A nanobody against a GntR family transcriptional regulator, one substitution at a time

The surface this binder covers is a mixed one. Part of it is a greasy groove between helices, edged by a few charged side chains. Part is a set of loops: the very start of the chain, a turn between helices, and a stretch further along that offers a tryptophan. The target is a GntR family transcriptional regulator, a bacterial protein family whose members typically bind DNA through a winged helix-turn-helix domain; the sequence shown may be only one domain of it. The binder is a nanobody, a single antibody domain that makes contact mainly through three variable loops, CDR1, CDR2 and CDR3.

Every structure and every outcome below is a computational prediction; nothing was measured in the laboratory.

Target sequence: MDPQWDDSVPIYRQLRDRVVAMILEGVLKEGDPLPSVRSVAADFRLNPLTVLKGYQQLVDEQLVEKRRGRGMFVSPGARNALMKDERQRFLEDEWPRISATIQRLGLSQEELQRAAAAAQPQAAWPSATVKGAGSEGESEGEDDERSN
Starting binder, the first reference: DVQLVESGGGSVQAGGSLRLSCAASGKTSSIAGMGWFRQAPGKEREGVAAGLFMYDRTYYADSVKGRFTVSLDNAENTVYLQMNSLKPEDTALYYCAAATLAALLQGFSENYFYWGQGTQVTVSS

Predicted starting complex, target first:
């Protein structure tokens, strides 16, 4: 399998960004171990030092913590900190560009809302942002609790 | 490298239930999760439900939430799909898929999946 790397961005940065996305999407939760440096390096055919460099950046940002002899783990509060930064970056950097495009194209709020309602989530699998409370198995045992 | 063996498909009346299973064999150490896709005639393949082995998490398409339950058996490298309250629109060819570590780190792109041959589920009204 060949991963899809962007040639304009160092691989260690892309790996760091992918782990951040996993935390934001809820695939990795606080206290979870990161996939081992060795496993990632082997699976992606990367130099282990490249993987470690990406992971070390997460440690420097306090999103991940080292546990001596046990590997690296998502830090407490990591997702909340990332969500705050993501909101700020979106509002400061992305939204002005998107707003300018909306104005240039003359798109109305109604058109944008209609497009958003018509868009289906990509048939992404798995997707943490699509979860429902009842589909995580918490209530289904009670609904299906019949003698058999 | 990895072979997926599906079972449990069939025909059932609306409101009925079916249980699918899929076992992985071969180089299973690279598998980070397993799940189910489906494809109805003339439609694109869509994700149905999935789970991750390492983190014990499950995910569902909106159309099946509350009706379908995915579960994983790490010791057997097996995924199950319990399908309850089946509707005619659930009729499709159901594929087992195994997601690699690469899939996890690349946003679960289908290019990083192993695929089963599919098992037909038909729900009559």
């Amino acid at each position: 399998m060949d991963p899809q790397w962007d040639d304009s961005v160092p691989i260690y940065r892309q790996l760091r960004d992918r782990v951040v996305a996993m935390i934001l999407e809820g695939v990795l939760k606080e206290g979870d171990p990161l996939p081992s440096v060795r496993s990632v390096a082997a699976d992606f055919r990367l130099n282990p030092l490249t993987v470690l460099k990406g992971y070390q950046q997460l440690v420097d940002e306090q999103l991940v913590e080292k546990r001596r002899g046990r590997g690296m783990f998502v830090s407490p509060g990591a997702r909340n900190a990332l969500m705050k930064d993501e909101r700020q970056r979106f509002l400061e950097d992305e939204w002005p560009r998107i707003s300018a495009t909306i104005q240039r194209l003359g798109l109305s709020q109604e058109e944008l809302q209609r497009a958003a309602a018509a868009a289906q989530p990509q048939a992404a699998w798995p997707s943490a942002t699509v979860k429902g409370a009842g589909s995580e198995g918490e209530s289904e045992g009670e609904d299906d609790e019949r003698s058999n | 490298d990895v072979q997926l063996v599906e079972s449990g498909g069939g025909s059932v009346q609306a409101g009925g239930s079916l249980r699918l299973s899929c076992a992985a064999s071969g180089k299973t150490s690279s598998i980070a999760g397993m799940g189910w896709f489906r494809q109805a005639p003339g439609k694109e393949r869509e994700g149905v439900a999935a789970g991750l082995f390492m983190y014990d998490r499950t995910y569902y398409a909106d159309s099946v939430k509350g009706r379908f339950t995915v579960s994983l058996d790490n010791a057997e490298n097996t995924v199950y799909l319990q399908m309850n309250s089946l509707k005619p629109e659930d009729t499709a060819l159901y594929y087992c898929a195994a997601a690699t570590l690469a899939a996890l780190l690349q946003g679960f792109s289908e290019n990083y999946f192993y695929w089963g041959q599919g098992t037909q589920v038909t729900v009559s009204s």

Residues are numbered straight along each chain as shown, not by an antibody numbering scheme.

In the starting model, CDR3 does much of the work. The binder's Leu101, Leu104 and Leu105 reach the helices, where the target offers Arg18, Met22, Ser39, Val40, Asp43 and Phe44. The binder's Phe37, Ala50, Ala97, Ala99, Phe108 and Phe113 gather around the target's Trp125. In CDR2, the binder's Arg57 forms a salt bridge with the target's Asp32, and Tyr55 lies against the target's Leu28, Asp32 and Pro33. Each variant below is compared with the reference, the best design so far, which changes only when a variant improves on it.

The first variant is p.Ala50Pro + p.Leu52Phe, both in CDR2. It is much less likely to bind, by the model, and the reference stays. In the reference, the binder's Ala50 sits against the target's Trp125 and Pro126, while Leu52 only grazes the target's Val27. With both substitutions, the model no longer settles on a reliable placement. Proline stiffens the backbone and phenylalanine adds bulk, so either might disturb the fit, but the pair was tried together and the blame cannot be divided.

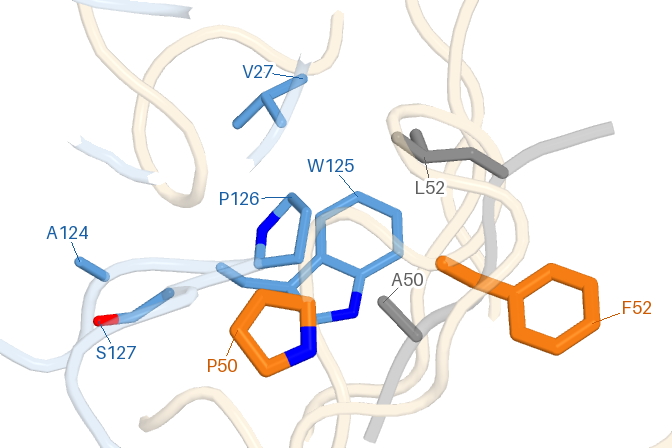
The variant p.Ala50Pro + p.Leu52Phe laid onto the earlier design's pose, with the old side chains gray, the new ones orange, and the target's residues, including Val27, Trp125 and Pro126, blue. The close-ups each come from a single predicted structure, whose polar contacts are dashed; the text goes by what most predictions agree on, which may be fewer bonds.

The next variant is p.Leu105Gln, in CDR3. Computed binding goes down, and the reference is kept. The binder's Leu105 nestles among the target's Arg18, Met22, Val40 and Phe44; for Gln105, the model gives no dependable placement. A likely reason is polarity: glutamine puts an amide where the surroundings are largely greasy.

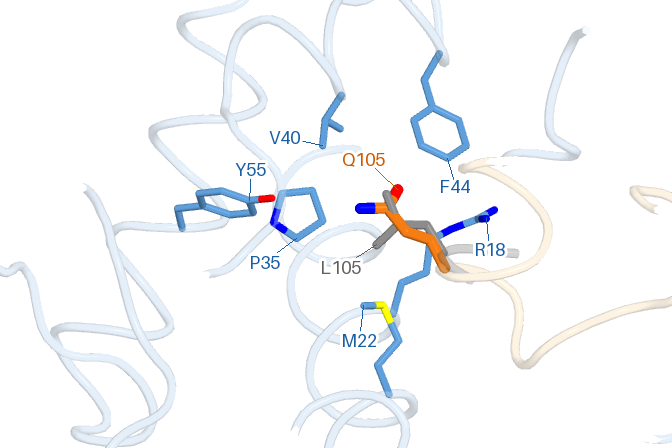
The variant p.Leu105Gln beside the target's Arg18, Met22, Val40 and Phe44.

Next comes p.Ser30Asn + p.Ala102Gln, one substitution in CDR1 and one in CDR3. This variant is computed to be favorable and becomes the new reference. Ser30 had no lasting contact with the target, and Asn30 now lightly touches the target's Asp43. At position 102, alanine rested on the target's Phe44 and made a hydrogen bond to Asp43 through its own backbone. Gln102 still covers Phe44, also lies against Asp43, and makes a hydrogen bond to that residue's backbone with its side chain. The longer, polar glutamine plausibly helps by adding this contact, though the two substitutions were not tested apart.

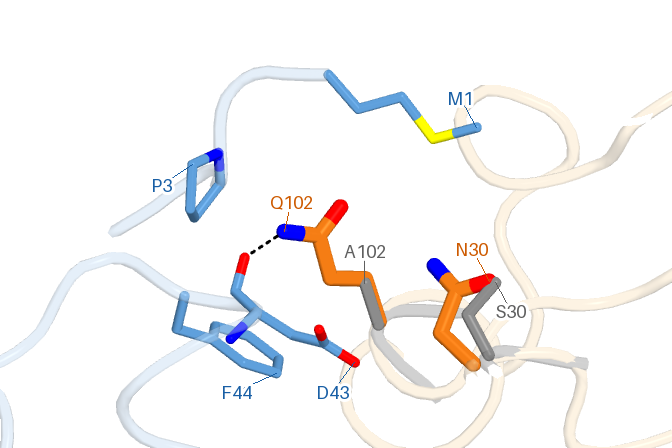
The variant p.Ser30Asn + p.Ala102Gln near the target's Met1, Pro3, Asp43 and Phe44.

The following variant, p.Leu105His, returns to CDR3. By the model it is far less likely to bind, so the reference does not change. Leu105 here sits against the target's Met22, Val40 and Phe44, and its backbone makes a hydrogen bond to Arg18. His105 has no placement the model trusts. Histidine has a ring but is polar, which probably suits this greasy site poorly, as with glutamine.

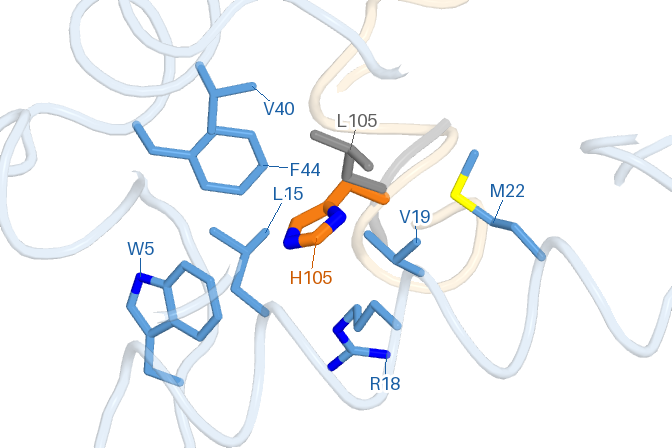
The variant p.Leu105His laid onto the earlier design's pose, near the target's Arg18, Met22, Val40 and Phe44.

Now p.Gly51Asn + p.Phe113Gln, in CDR2 and CDR3. Computed binding goes down sharply, and the reference stands. Both original residues face the target's Trp125: Gly51 just brushes it, while Phe113 lies firmly against it. The model cannot place either replacement with confidence. Exchanging an aromatic ring for a polar chain beside a tryptophan is a plausible cause, but the asparagine came along too, so its share remains unknown.

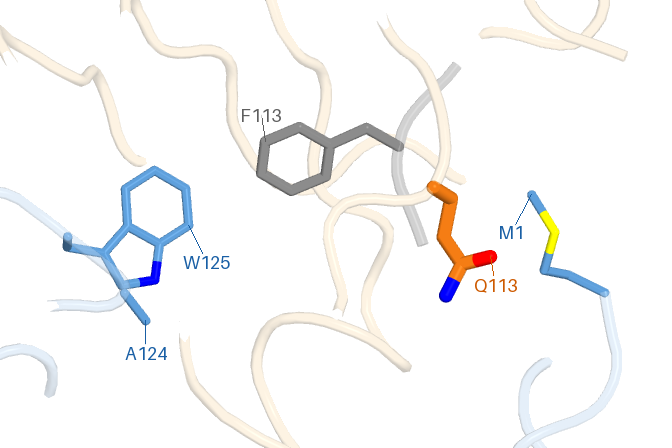
The p.Phe113Gln substitution beside the target's Met1, Ala124 and Trp125.

The next variant is p.Thr58Ala, in CDR2. It is computed to be unfavorable, and the reference is retained. Thr58 had only a faint touch on the target's Glu140 and Gly141, and Ala58 has no lasting contact. The pose also shifts, and the binder's Arg57 moves away from the like-charged Lys29 of the target, which should not hurt in itself. These small changes do not really account for the drop.

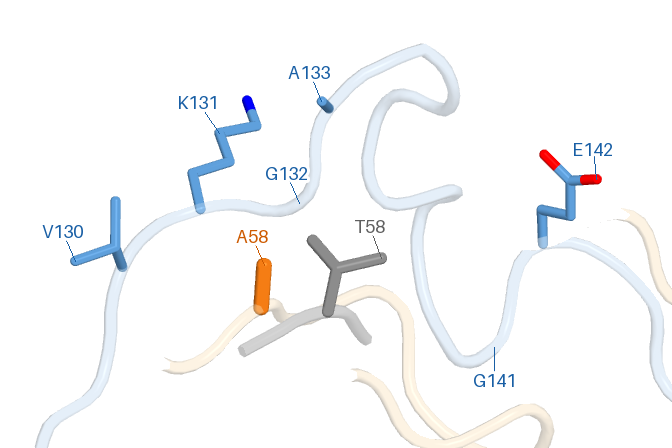
The variant p.Thr58Ala near the target's Val130, Lys131, Gly141 and Glu142.

Position 105 in CDR3 comes up again with p.Leu105Phe. This variant is more likely to bind, by the model, and is carried forward as the reference. Phe105 keeps the backbone hydrogen bond to the target's Arg18 and the contacts with Met22, Val40 and Phe44, and it adds Val19, Pro35 and the side of Arg18. As the pose shifts, the binder's Gln102 gains contact with the target's Pro3, while Gln106 gives up Phe44. The simplest reading is that phenylalanine is greasy like leucine but larger, and so covers more of the groove.

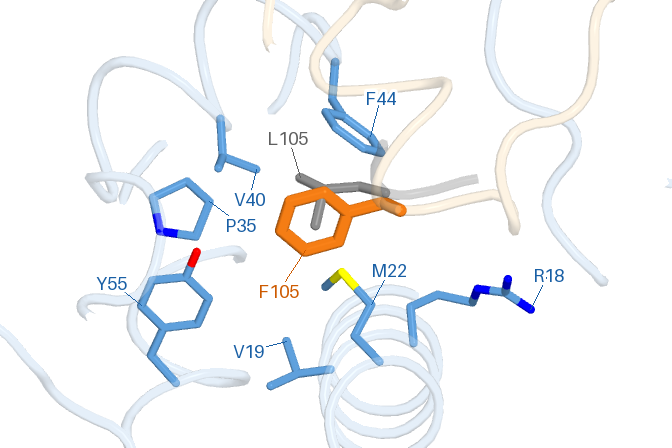
The variant p.Leu105Phe among the target's Arg18, Val19, Met22, Pro35, Val40 and Phe44.

The next variant is p.Tyr112Arg, also in CDR3. Computed binding goes down, leaving the reference in place. Tyr112 lies against the target's Met1 and Pro3; Arg112 merely skims Met1 and Gln4. The pose shifts, bringing new contacts for the binder's Phe37, Tyr59 and Phe105 but costing Phe108 its contact with the target's Val27. Arginine's charged end is probably a weaker partner for methionine and proline than tyrosine's broad ring.

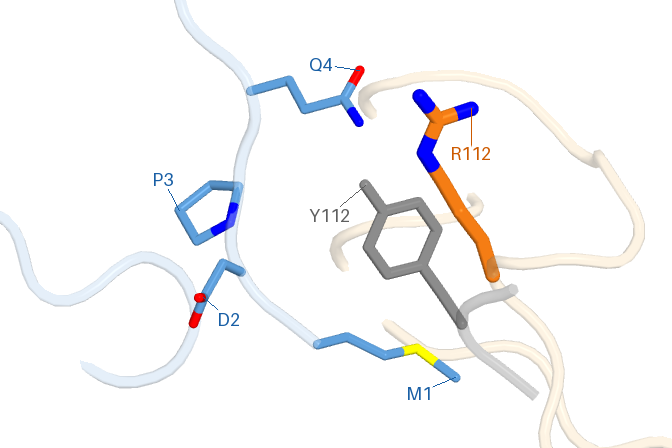
The variant p.Tyr112Arg near the target's Met1, Asp2, Pro3 and Gln4.

Then p.Thr58Lys, in CDR2. Computed binding stays essentially level, which is no reason to replace the reference. Thr58 has a passing contact with the target's Glu138, and Lys58 has an equally light one with Thr129 and Val130. One weak contact is traded for another, which fits the flat result.

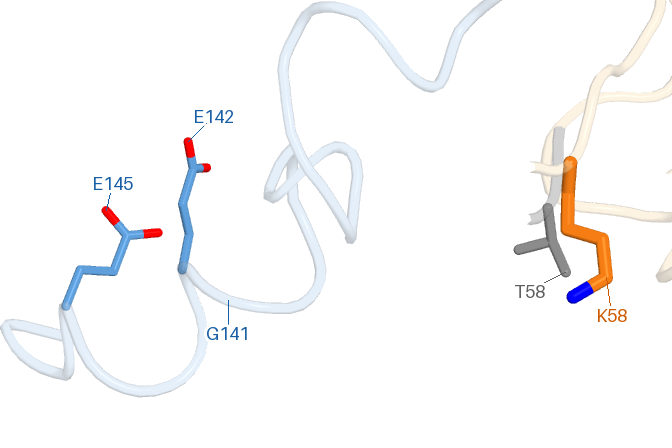
The variant p.Thr58Lys near the target's Gly141, Glu142 and Glu145.

The next variant, p.Gln106Asn, lies in CDR3. It is computed to be favorable and becomes the reference. Gln106 only lightly touched the target's Pro3 and Arg18, whereas Asn106 lies against Arg18 and makes a hydrogen bond to it. After a shift in pose, the binder's Thr100 and Tyr114 also rest on the target's Met1. Asparagine keeps the polar amide on a shorter chain, which may suit Arg18 better here.

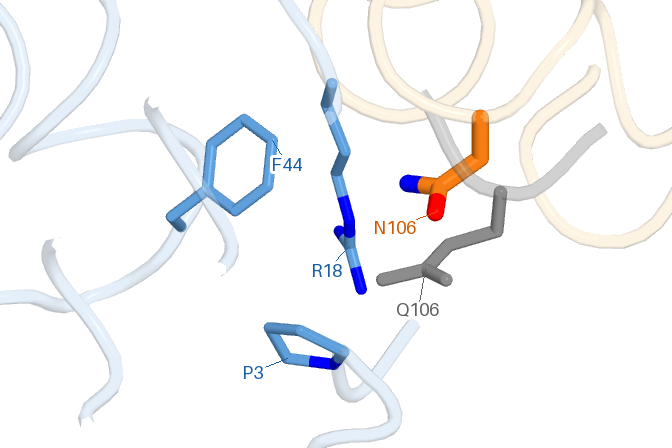
The variant p.Gln106Asn beside the target's Pro3, Arg18 and Phe44.

Next is p.Leu104Val, in CDR3. By the model it is less likely to bind, and the reference holds. Leu104 sits well against the target's Met22, while Val104 has only slight contact with Met22 and Val27. The binder's Thr100 also loses Met1, and Gln102 loses a side-chain hydrogen bond to Met1's backbone. Valine is still greasy but smaller, so it probably fills the space less well.

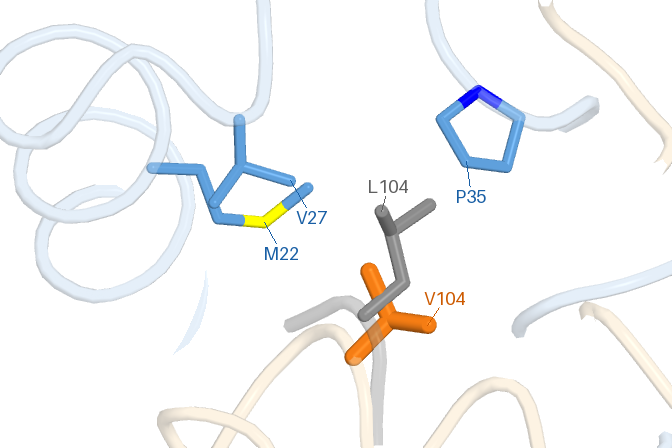
The variant p.Leu104Val near the target's Met22, Val27 and Pro35.

The following variant is p.Asn111Glu, again in CDR3. Its computed binding is about the same, so the reference remains. Asn111 had a slight contact with the target's Met1, and Glu111 has no steady one. The binder's Thr100 and Tyr114 also come away from Met1. That the prediction hardly moves suggests these particular contacts count for little.

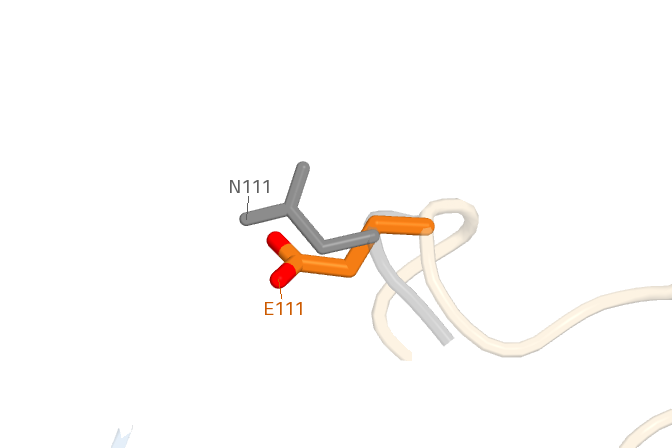
The variant p.Asn111Glu, with no target residue close enough to be drawn.

Next comes p.Phe108Ile, in CDR3. Computed binding goes down, and the reference is unchanged. Phe108 spans the target's Val27, Trp125 and Pro126, but Ile108 holds on to Trp125 alone. The pose shifts: the binder's Met54 and Leu104 gain contacts with the target's Pro33 and Val27, while Thr100 and Gln102 lose theirs with Met1. Isoleucine is greasy but smaller and lacks the aromatic ring, a reasonable explanation for the lost coverage.

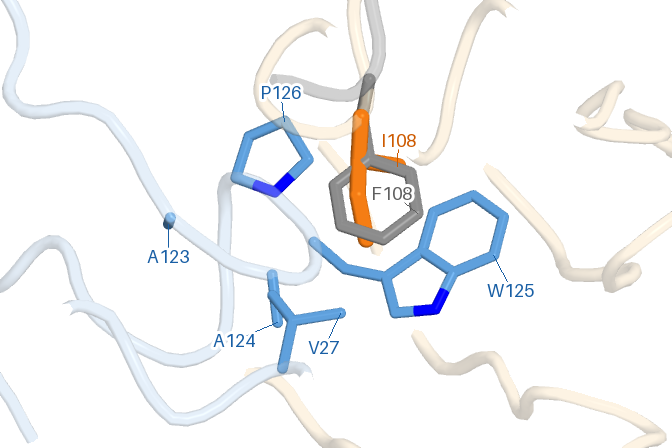
The variant p.Phe108Ile near the target's Val27, Trp125 and Pro126.

Two of these CDR3 positions change together in p.Leu104Arg + p.Phe108Leu. The variant is computed to be strongly unfavorable, and the reference stays. Leu104 had rested on the target's Met22, and Phe108 on Val27, Trp125 and Pro126; neither replacement has a placement the model can support. Arginine brings charge to a greasy contact, and leucine gives up a ring, so both could contribute, in proportions this variant cannot reveal.

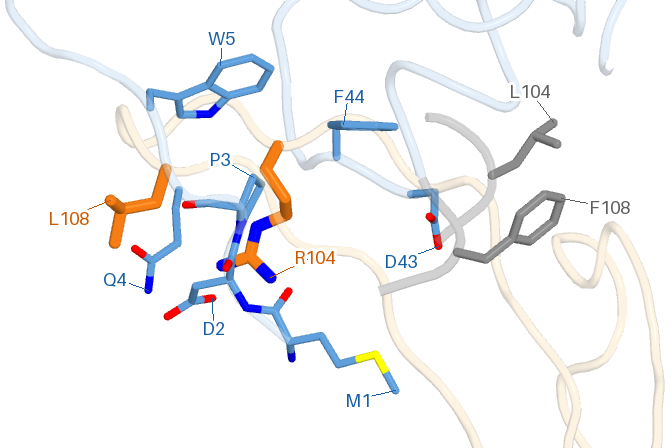
The variant p.Leu104Arg + p.Phe108Leu laid onto the earlier design's pose, near the target's Met1, Pro3, Asp43 and Phe44.

The last variant is p.Leu101Arg, in CDR3. Computed binding goes down, and the reference is kept. Leu101 lies against the target's Pro35, Ser39 and Asp43. Arg101 gains a salt bridge with Asp43 but leaves Pro35 and Ser39. The pose shifts, the binder's Asn30 loses its hydrogen bond to Asp43, and Met54 loses Pro35. The new pairing of opposite charges apparently does not make up for these losses.

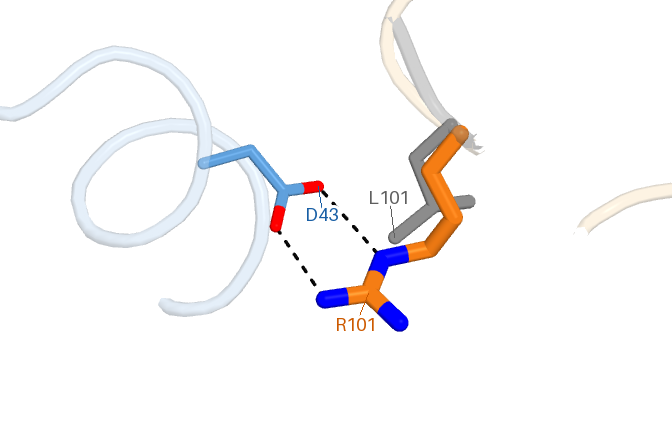
The variant p.Leu101Arg near the target's Asp43, with the old binder laid onto the new pose.

The best design overall is therefore the reference that emerged with p.Gln106Asn. It differs from the start by p.Ser30Asn + p.Ala102Gln + p.Leu105Phe + p.Gln106Asn, and its computed binding is far better than the starting design's.

Final design: DVQLVESGGGSVQAGGSLRLSCAASGKTSNIAGMGWFRQAPGKEREGVAAGLFMYDRTYYADSVKGRFTVSLDNAENTVYLQMNSLKPEDTALYYCAAATLQALFNGFSENYFYWGQGTQVTVSS

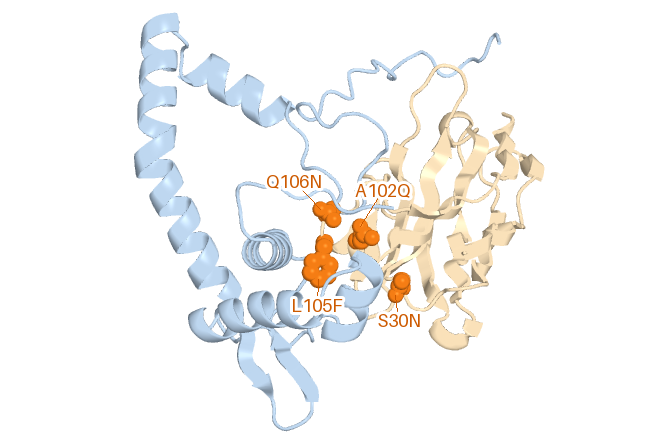
The whole final complex, with the target pale blue, the binder pale orange, and the side chains that differ from the start shown as orange spheres.

What does this target want from a binder? The predictions favor a large, greasy side chain at position 105, set among the target's Arg18, Met22, Val40 and Phe44: phenylalanine does better than leucine, while glutamine and histidine do worse. Position 104, against Met22, favors leucine over the smaller valine, and arginine there is suspect, though it was tried only alongside another substitution. Around the target's Trp125, position 108 favors phenylalanine over isoleucine. An aromatic residue at 113 also looks worth keeping, with the doubt that its replacement came paired with another.

Polar side chains are favored where the target offers them a partner. Asparagine at 106 is predicted to pair with Arg18, and glutamine at 102 with backbone near Asp43 and Met1. Asparagine at 30 reaches Asp43 in the final model, but it arrived together with Gln102, so its own value is unproven. Position 101 favors leucine, even though arginine there can pair with Asp43. Position 112 favors tyrosine over arginine beside Met1 and Pro3.

At the edges the lessons are softer. Position 58 tolerates lysine but not alanine, for reasons the contacts leave unclear, and position 111 accepts glutamate without gain. In CDR2, changing 50 and 52 together, or 51 along with 113, is best avoided on these predictions. The broad pattern is to fill the groove and cover the tryptophan with greasy bulk, and to spend polar groups only where a partner waits. Whether any of these designs truly binds remains a question for experiment.